A nanobody against a helix-turn-helix protein from Eubacteriales

An aspartate near the end of a helix was the most distinctive residue of this site, offering a charged hydrogen-bond acceptor beside a patch of hydrophobic side chains. It belonged to the target, a helix-turn-helix domain-containing protein from Eubacteriales, and the binder was a nanobody. All structures and binding outcomes described here were computed, not measured.

Target sequence: MYYDAIETGRRIQKLRKGKGLTQEQLASLLKVTDRHIRSVESGERNASIDLLVSLSDIFNVSLDYLILGKQTRKQMKEEIHAMLENLSAMVERL

Starting nanobody: QVQLVETGGGLVQPGGSLRLSCTASGFTFELYSMTWYRQAPGKQRELVAVIGGYNGTANYTDSVRGRFTISRDNTKNMVYLQMNSLKPEDTAVYYCNVAFSNSWGQGTQVTVSS

The two are predicted to dock like this:
């Protein structure tokens, strides 16, 4: 098992988009450039340990998820709750 | 049911300070990151600061870095935003939020005018 920059980058992008953040907003928050966020999300550049720890803390996800793609029961519950909230909002718009 | 109640807003002169508070309930507070957003009239809600759930690390957008301080008290289920060196462009309704969710309180108005 090894670090997969492309898959980690995809997971970071999914989290950022799911939280409604642009690359510029996330970069500002983390004191990096938006180019750096773009390079990490594409897999062109490896995320540093400091960046991964910050993302884990901010987005409330495990490092195991970011690095290896392993989901916890907590992450699964949060995703299910988010899906339920989205479905509820769609129903209210009918 | 998540409930978020923001307090501490008011009218202040440029260069002044305010401390906002957010009381949170309906979830396991200490497990989640907490955010402050603000919305000026006619503008979209924008991110201000985030405090992490695991390590409690504070993160700020560039526009407020060095002037604002986010903190939390897990024993009281509260999040704070200390705002120093306030500017007219900080005028907005301020909202706290759980983990970038779509659950919003009423917000608290901050007005900075000379």
């Amino acid at each position: 098992m090894y670090y997969d920059a492309i898959e980690t980058g995809r997971r970071i992008q999914k989290l950022r988009k799911g939280k409604g953040l642009t690359q510029e907003q996330l970069a500002s928050l983390l004191k990096v450039t938006d180019r750096h966020i773009r390079s990490v999300e594409s897999g062109e550049r490896n995320a540093s340990i400091d960046l991964l720890v910050s993302l884990s803390d901010i987005f409330n996800v495990s490092l195991d998820y970011l690095i290896l793609g392993k989901q916890t029961r907590k992450q699964m519950k949060e995703e299910i709750h988010a899906m339920l909230e989205n479905l509820s909002a769609m129903v209210e718009r009918l | 049911q998540v409930q978020l109640v923001e307090t501490g807003g008011g009218l202040v002169q440029p260069g002044g300070s305010l401390r906002l508070s957010c009381t949170a309930s309906g979830f396991t507070f200490e497990l989640y990151s907490m955010t402050w957003y603000r919305q000026a009239p006619g503008k979209q809600r924008e991110l201000v600061a985030v405090i992490g759930g695991y390590n409690g690390t504070a993160n700020y957008t560039d526009s407020v870095r060095g002037r604002f301080t986010i903190s939390r008290d897990n024993t009281k289920n509260m999040v704070y935003l200390q705002m120093n060196s306030l500017k007219p462009e900080d005028t907005a309704v301020y909202y706290c939020n759980v983990a970038f969710s779509n659950s919003w309180g009423q917000g608290t108005q901050v007005t900075v005018s000379s």

Residues are numbered sequentially along each chain, not by an antibody scheme, and every mutation was in the binder. In the starting model, the binder's CDR2 loop gathered around that aspartate, target Asp57. Binder Phe100 in CDR3 lay against target Lys19, Leu21, Ile58 and Phe59, while binder Leu47, Val50 and Asn59 covered target Leu29. The starting design served as the first running best.

1. With Gly52Arg, the binder was predicted to grip the target far worse. Binder Gly52, in CDR2, had only grazed target Asp57, and the variant gave no reliable pose. Arginine might seem a natural partner for aspartate, but the loop probably needed glycine's small size or backbone freedom.

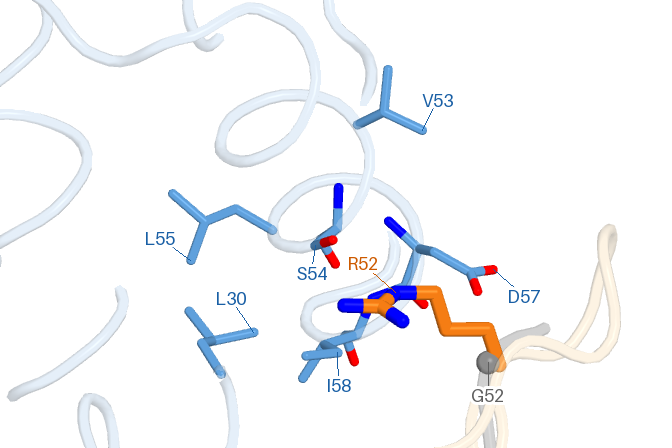
Gly52Arg laid onto the earlier pose near target Asp57 and Ile58, with the old side chain gray, the new one orange and target residues blue. Throughout, dashed lines are the polar contacts of just the one model drawn; only those that persist from model to model count as bonds in the text.

2. Under Leu31His/Val50Lys/Gly52Tyr/Phe100Trp, predicted binding was much worse. Binder Leu31 in CDR1 had hydrogen-bonded to target Asn60 through its backbone, and Val50 and Phe100 had covered hydrophobic surface. No dependable complex emerged. Losing Gly52 might have sufficed, though a lysine facing target Leu29 and Ile58 was also chemically awkward.

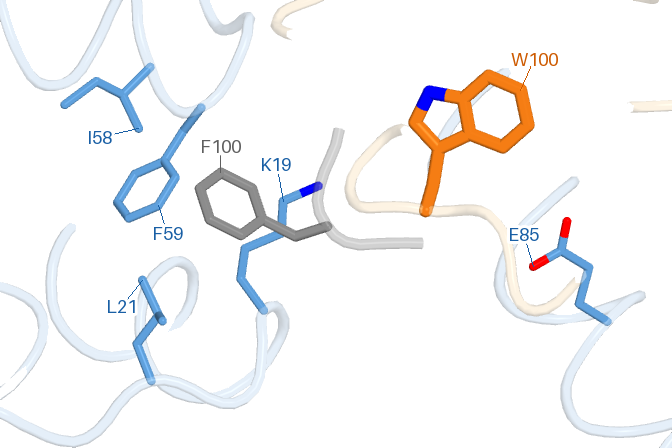
Phe100Trp laid onto the earlier pose, with target Lys19, Leu21, Ile58 and Phe59.

3. The Leu31Ser/Val50Ala variant was thought to leave the binder less able to bind the target. Binder Ser31 kept the backbone hydrogen bond to target Asn60. In CDR2, Ala50 still touched target Leu29 but no longer reached Ile58. Thinner hydrophobic packing was a plausible cause, although neither mutation was tested alone.

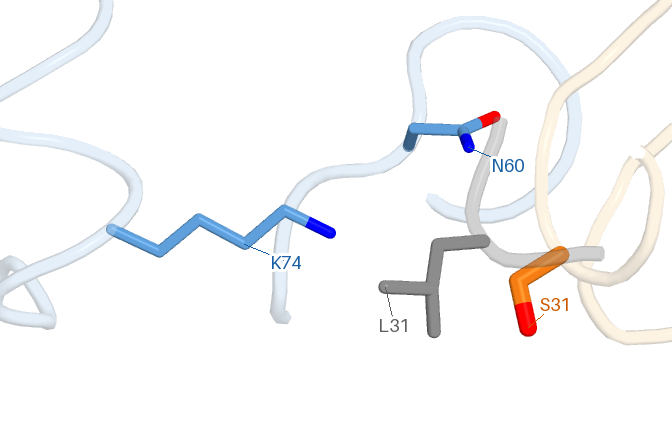
Leu31Ser, with target Asn60 and Lys74.

4. When Gly52Leu was applied, predicted binding went down sharply. The glycine's light contact with target Asp57 gave way to a complex that could not be placed with confidence. A neutral side chain had failed like a charged one, which suggested a problem of room or loop shape.

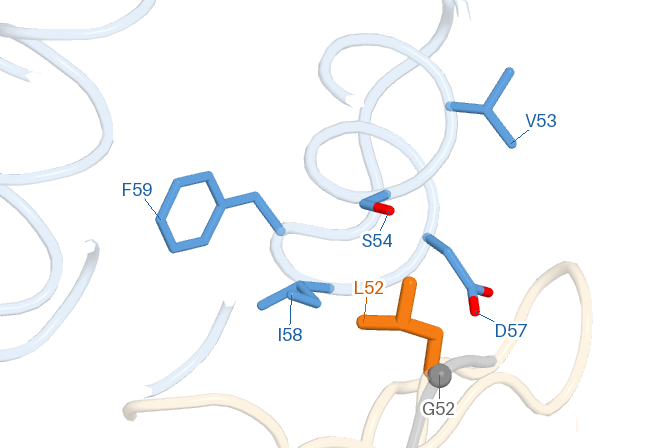
Gly52Leu laid onto the earlier pose, with target Ser54, Asp57 and Ile58.

5. Modelled engagement of the target by the Asn55Ser/Asn59Thr/Phe100Trp/Asn102Met variant waned greatly. In CDR2, binder Asn55 had rested on target Asp57, and Asn59 on Leu29 and Ile58; in CDR3, Asn102 had merely brushed target Asn86. No trustworthy pose remained. Tryptophan may have been too bulky for Phe100's place, but both variants containing Trp100 carried other mutations.

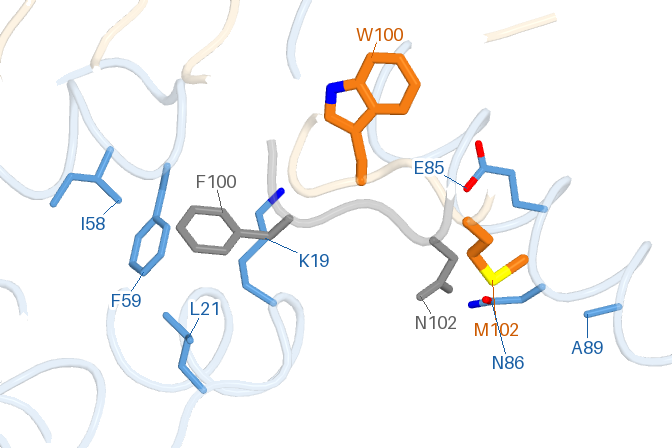
Phe100Trp/Asn102Met laid onto the earlier pose, with target Lys19, Leu21, Phe59 and Asn86.

6. The Tyr32His/Gly52Asp mutant was expected to bind far less avidly than the running best. Binder Tyr32 in CDR1 had leaned on target Glu78, and the new interface could not be settled. Asp52 would have brought a negative charge near target Asp57, although having any side chain there may have been the larger difficulty.

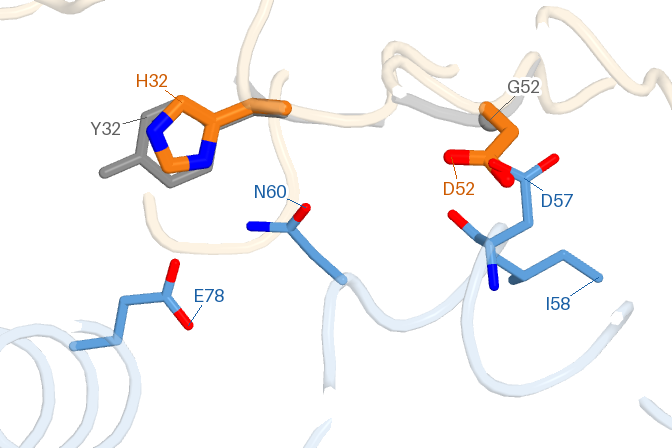
Tyr32His/Gly52Asp laid onto the earlier pose, with target Asp57, Asn60 and Glu78.

7. With Tyr54Ile/Ala99Leu, the modelled grip was far worse, and no convincing pose was found. Binder Tyr54 in CDR2 had lain across target Ser56, Asp57 and Asn60, hydrogen-bonding to Asn60 with its side chain. Isoleucine could not supply such bonds, which may have mattered. Binder Ala99 in CDR3 had bonded to target Lys19 through its backbone, and its share in the loss was unknown.

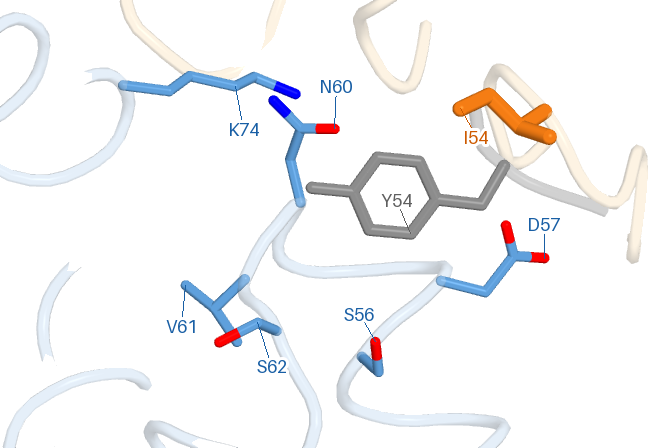
Tyr54Ile laid onto the earlier pose, with target Ser56, Asp57 and Asn60.

8. Under Thr57Arg/Asn59Leu/Ala99Trp/Phe100Gly, predicted binding was worse. Binder Arg57 in CDR2 lost threonine's side-chain hydrogen bond to target Asp57 but formed one to Ser54, and Leu59 kept asparagine's contacts. Trp99 took over the patch of target Lys19, Leu21, Ile58 and Phe59, which Gly100 had all but left. The replacement ring may have fitted less well, but the contacts did not clearly explain the decline.

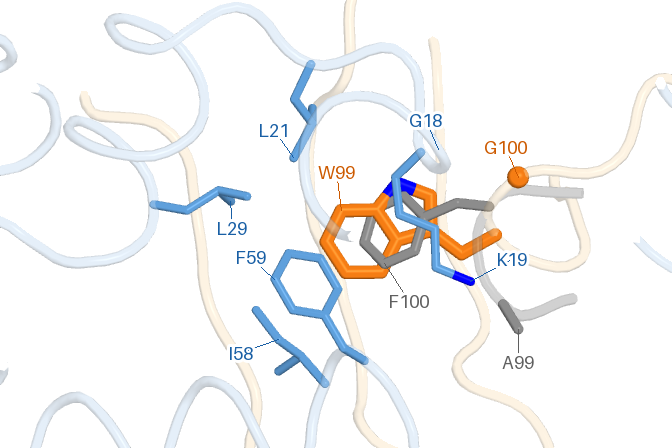
Ala99Trp/Phe100Gly, with target Lys19, Leu21, Ile58 and Phe59.

9. The Tyr32Lys/Gly53Tyr variant was thought to be less able to bind. Binder Lys32 made a salt bridge with target Glu78, and Tyr53 kept glycine's backbone bond to target Asp57 while settling against Asp57 and Asn60. Binder Ser33 also gained bonds to Asn60. However, binder Tyr54 lost part of its hold on Asn60, and Asn55 lost its backbone bond to Asp57, so the added ring may have disturbed CDR2.

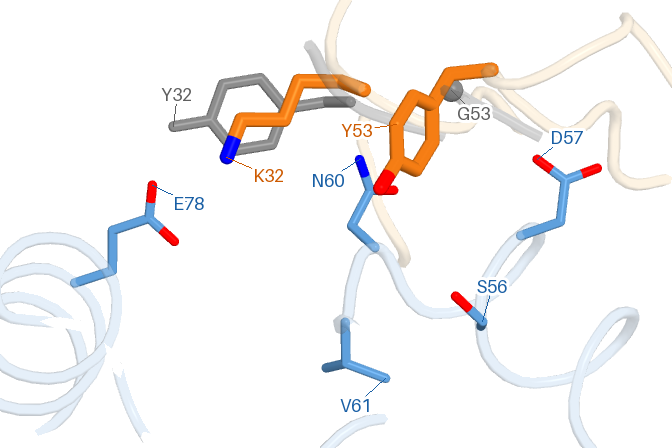
Gly53Tyr/Tyr32Lys, with target Asp57, Asn60 and Glu78.

10. When Val50Leu was applied, computed binding fell steeply. Binder Val50 had nestled against target Leu29 and Ile58, whereas leucine yielded no credible pose. Both residues are hydrophobic, so the position appeared sensitive to size and branching.

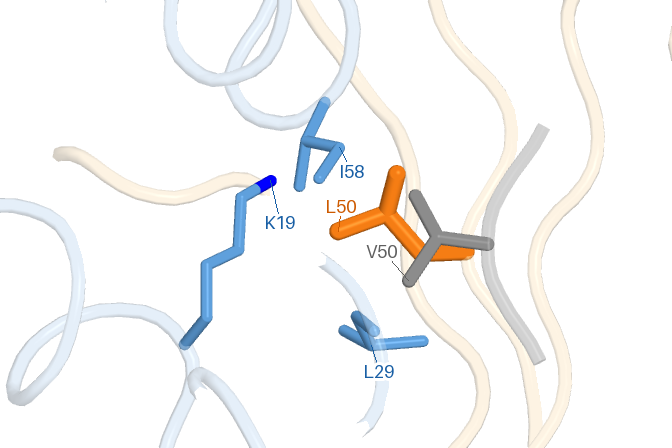
Val50Leu, with target Lys19, Leu29 and Ile58.

11. Predicted engagement by the Tyr32Ile/Gly52Asn variant waned markedly. The mutations removed the binder ring that had met target Glu78 and the glycine beside target Asp57, and the complex became uncertain. The earlier single mutations made position 52 the likelier cause.

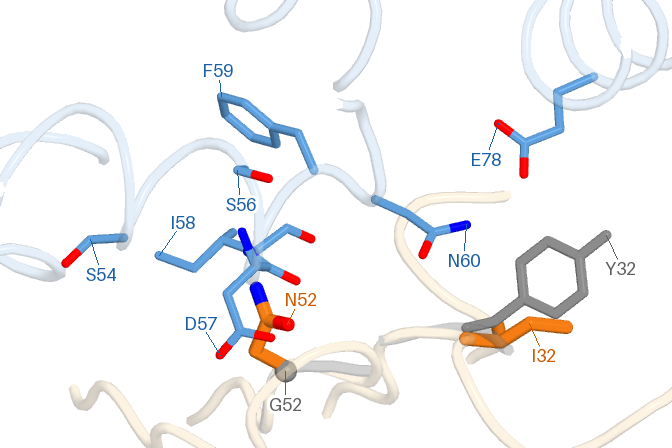
Gly52Asn/Tyr32Ile laid onto the earlier pose, with target Asp57, Ile58 and Glu78.

12. The Thr57Lys mutant was expected to bind more avidly than the running best, and it took that place. Binder Lys57 kept the backbone hydrogen bond to target Asp57 but lost the side-chain one, while binder Ser33 gained a backbone bond to target Asn60. No salt bridge appeared. General attraction to the aspartate or a small shift in pose might have helped, but the contacts left the reason open.

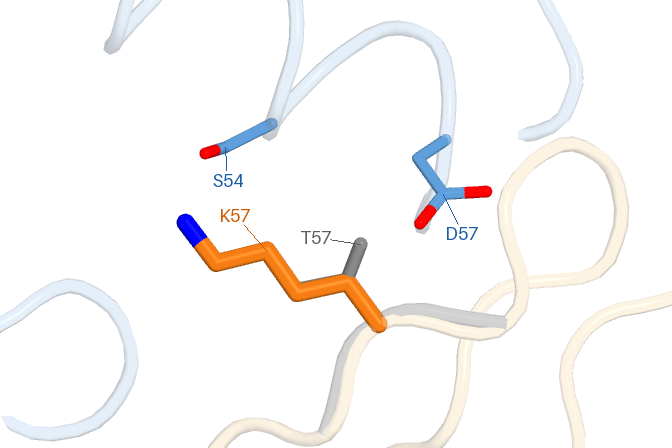
Thr57Lys, with the old binder laid onto the new pose beside target Ser54 and Asp57.

13. With Phe29Val/Leu31Phe/Tyr32Gln/Lys57Tyr, the binder was predicted to grip better, and this became the running best. In CDR1, position 29 made no lasting target contact before or after, Phe31 kept the backbone bond to target Asn60, and Gln32 only skimmed Asn60, as Tyr32 by then did. Binder Tyr57 added packing against target Asp57, Gly56 and Ser33 gained bonds to that residue, and Tyr54 reached target Ser62. Binder Ser33 and Val50 lost packing on target Ile58, and Ser33 lost its bond to Asn60. Closer enclosure of the aspartate may have outweighed these losses, though no one mutation could be credited.

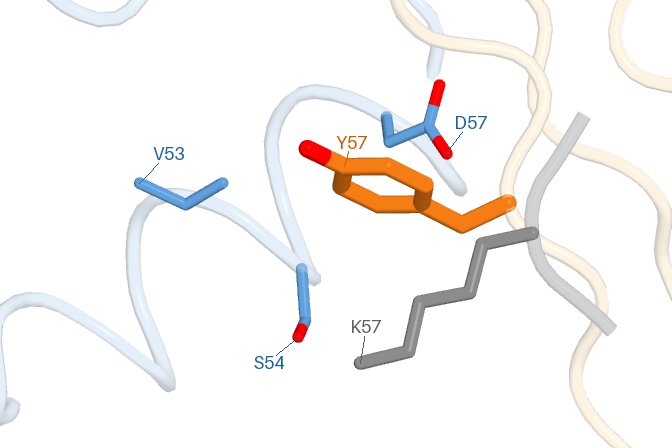
Lys57Tyr, with target Val53, Ser54 and Asp57.

14. Under Gly52Gln, predicted binding was far worse. In the running best, binder Gly52 had sat just within reach of target Asp57 and Ile58, and glutamine left no reliable pose. A flexible polar side chain apparently fitted no better than the others.

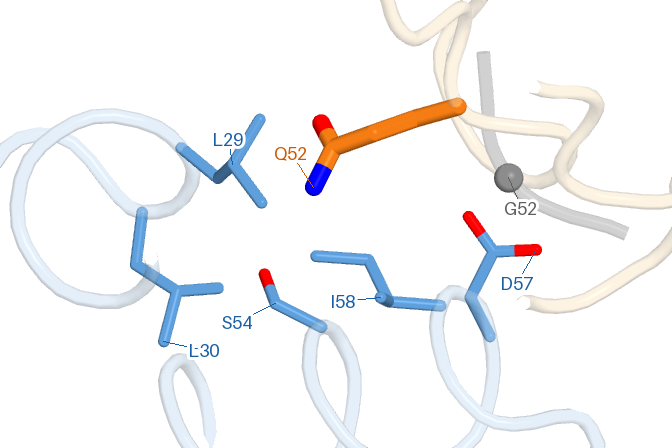
Gly52Gln, with target Leu29, Asp57 and Ile58.

15. The Tyr54Arg/Tyr57Thr variant was thought to leave the binder better able to bind, and both mutations were carried forward. Binder Arg54 kept tyrosine's contacts with target Asp57, Val61 and Ser62, added packing on Asn60 and hydrogen-bonded to the backbone of Val61. Its long chain and donor-rich tip seemed suited to that loop. Binder Thr57, the original residue, traded ring packing for a side-chain bond to target Asp57. Either mutation, or both, could have produced the gain.

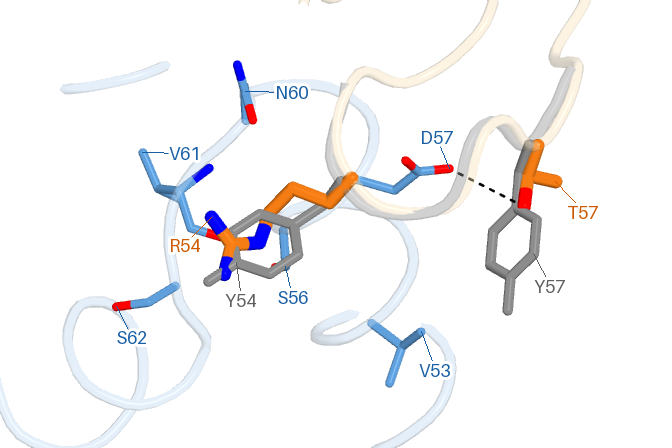
Tyr54Arg/Tyr57Thr, with target Asp57, Asn60, Val61 and Ser62.

16. When Gly52Ile was applied, predicted binding dropped heavily. Glycine's faint contacts with target Asp57 and Ile58 were replaced by no dependable pose, again suggesting that the loop could not accommodate a side chain of this size.

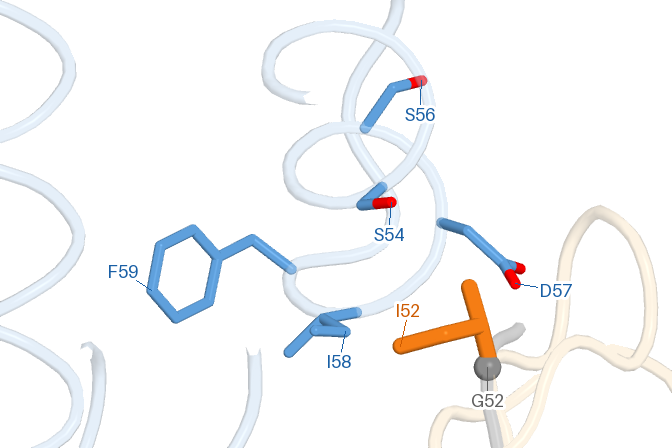
Gly52Ile laid onto the earlier pose, with target Ser54, Asp57 and Ile58.

The best design overall was variant 15, which differed from the start by Phe29Val/Leu31Phe/Tyr32Gln/Tyr54Arg. It had a confidently modelled interface and was predicted to bind far better than the starting nanobody.

Final nanobody: QVQLVETGGGLVQPGGSLRLSCTASGFTVEFQSMTWYRQAPGKQRELVAVIGGRNGTANYTDSVRGRFTISRDNTKNMVYLQMNSLKPEDTAVYYCNVAFSNSWGQGTQVTVSS

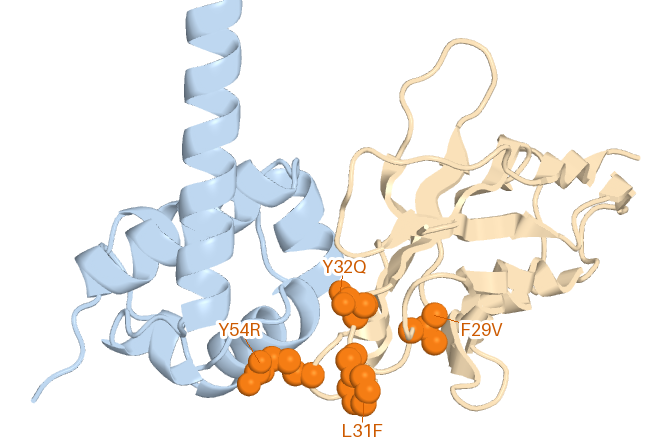
The whole final complex, with the target pale blue, the binder pale orange and the side chains that differ from the start as orange spheres.

The predictions favored a binder that wrapped target Asp57 in backbone hydrogen bonds from CDR2 positions 53 to 57, with glycine retained at 52 and probably at 53. Binder position 54 suited a long side chain able to hydrogen-bond to the target loop from Asn60 to Ser62, arginine in the best design. Position 57 was more permissive, with threonine, lysine and tyrosine each appearing in an improved variant.

Around that center, the favored designs kept binder Phe100 on target Lys19, Leu21, Ile58 and Phe59, and binder Leu47 and Val50 on target Leu29. Binder position 31 bonded to target Asn60 through its backbone, Ser33 bonded to the target backbone, and framework Asp62 and Arg65 held target Ser28. The clearest things to avoid were replacing Gly52 and exchanging Val50 for leucine. Replacing Phe100 or putting isoleucine at 54 also looked unfavorable, though these were tried only alongside other mutations.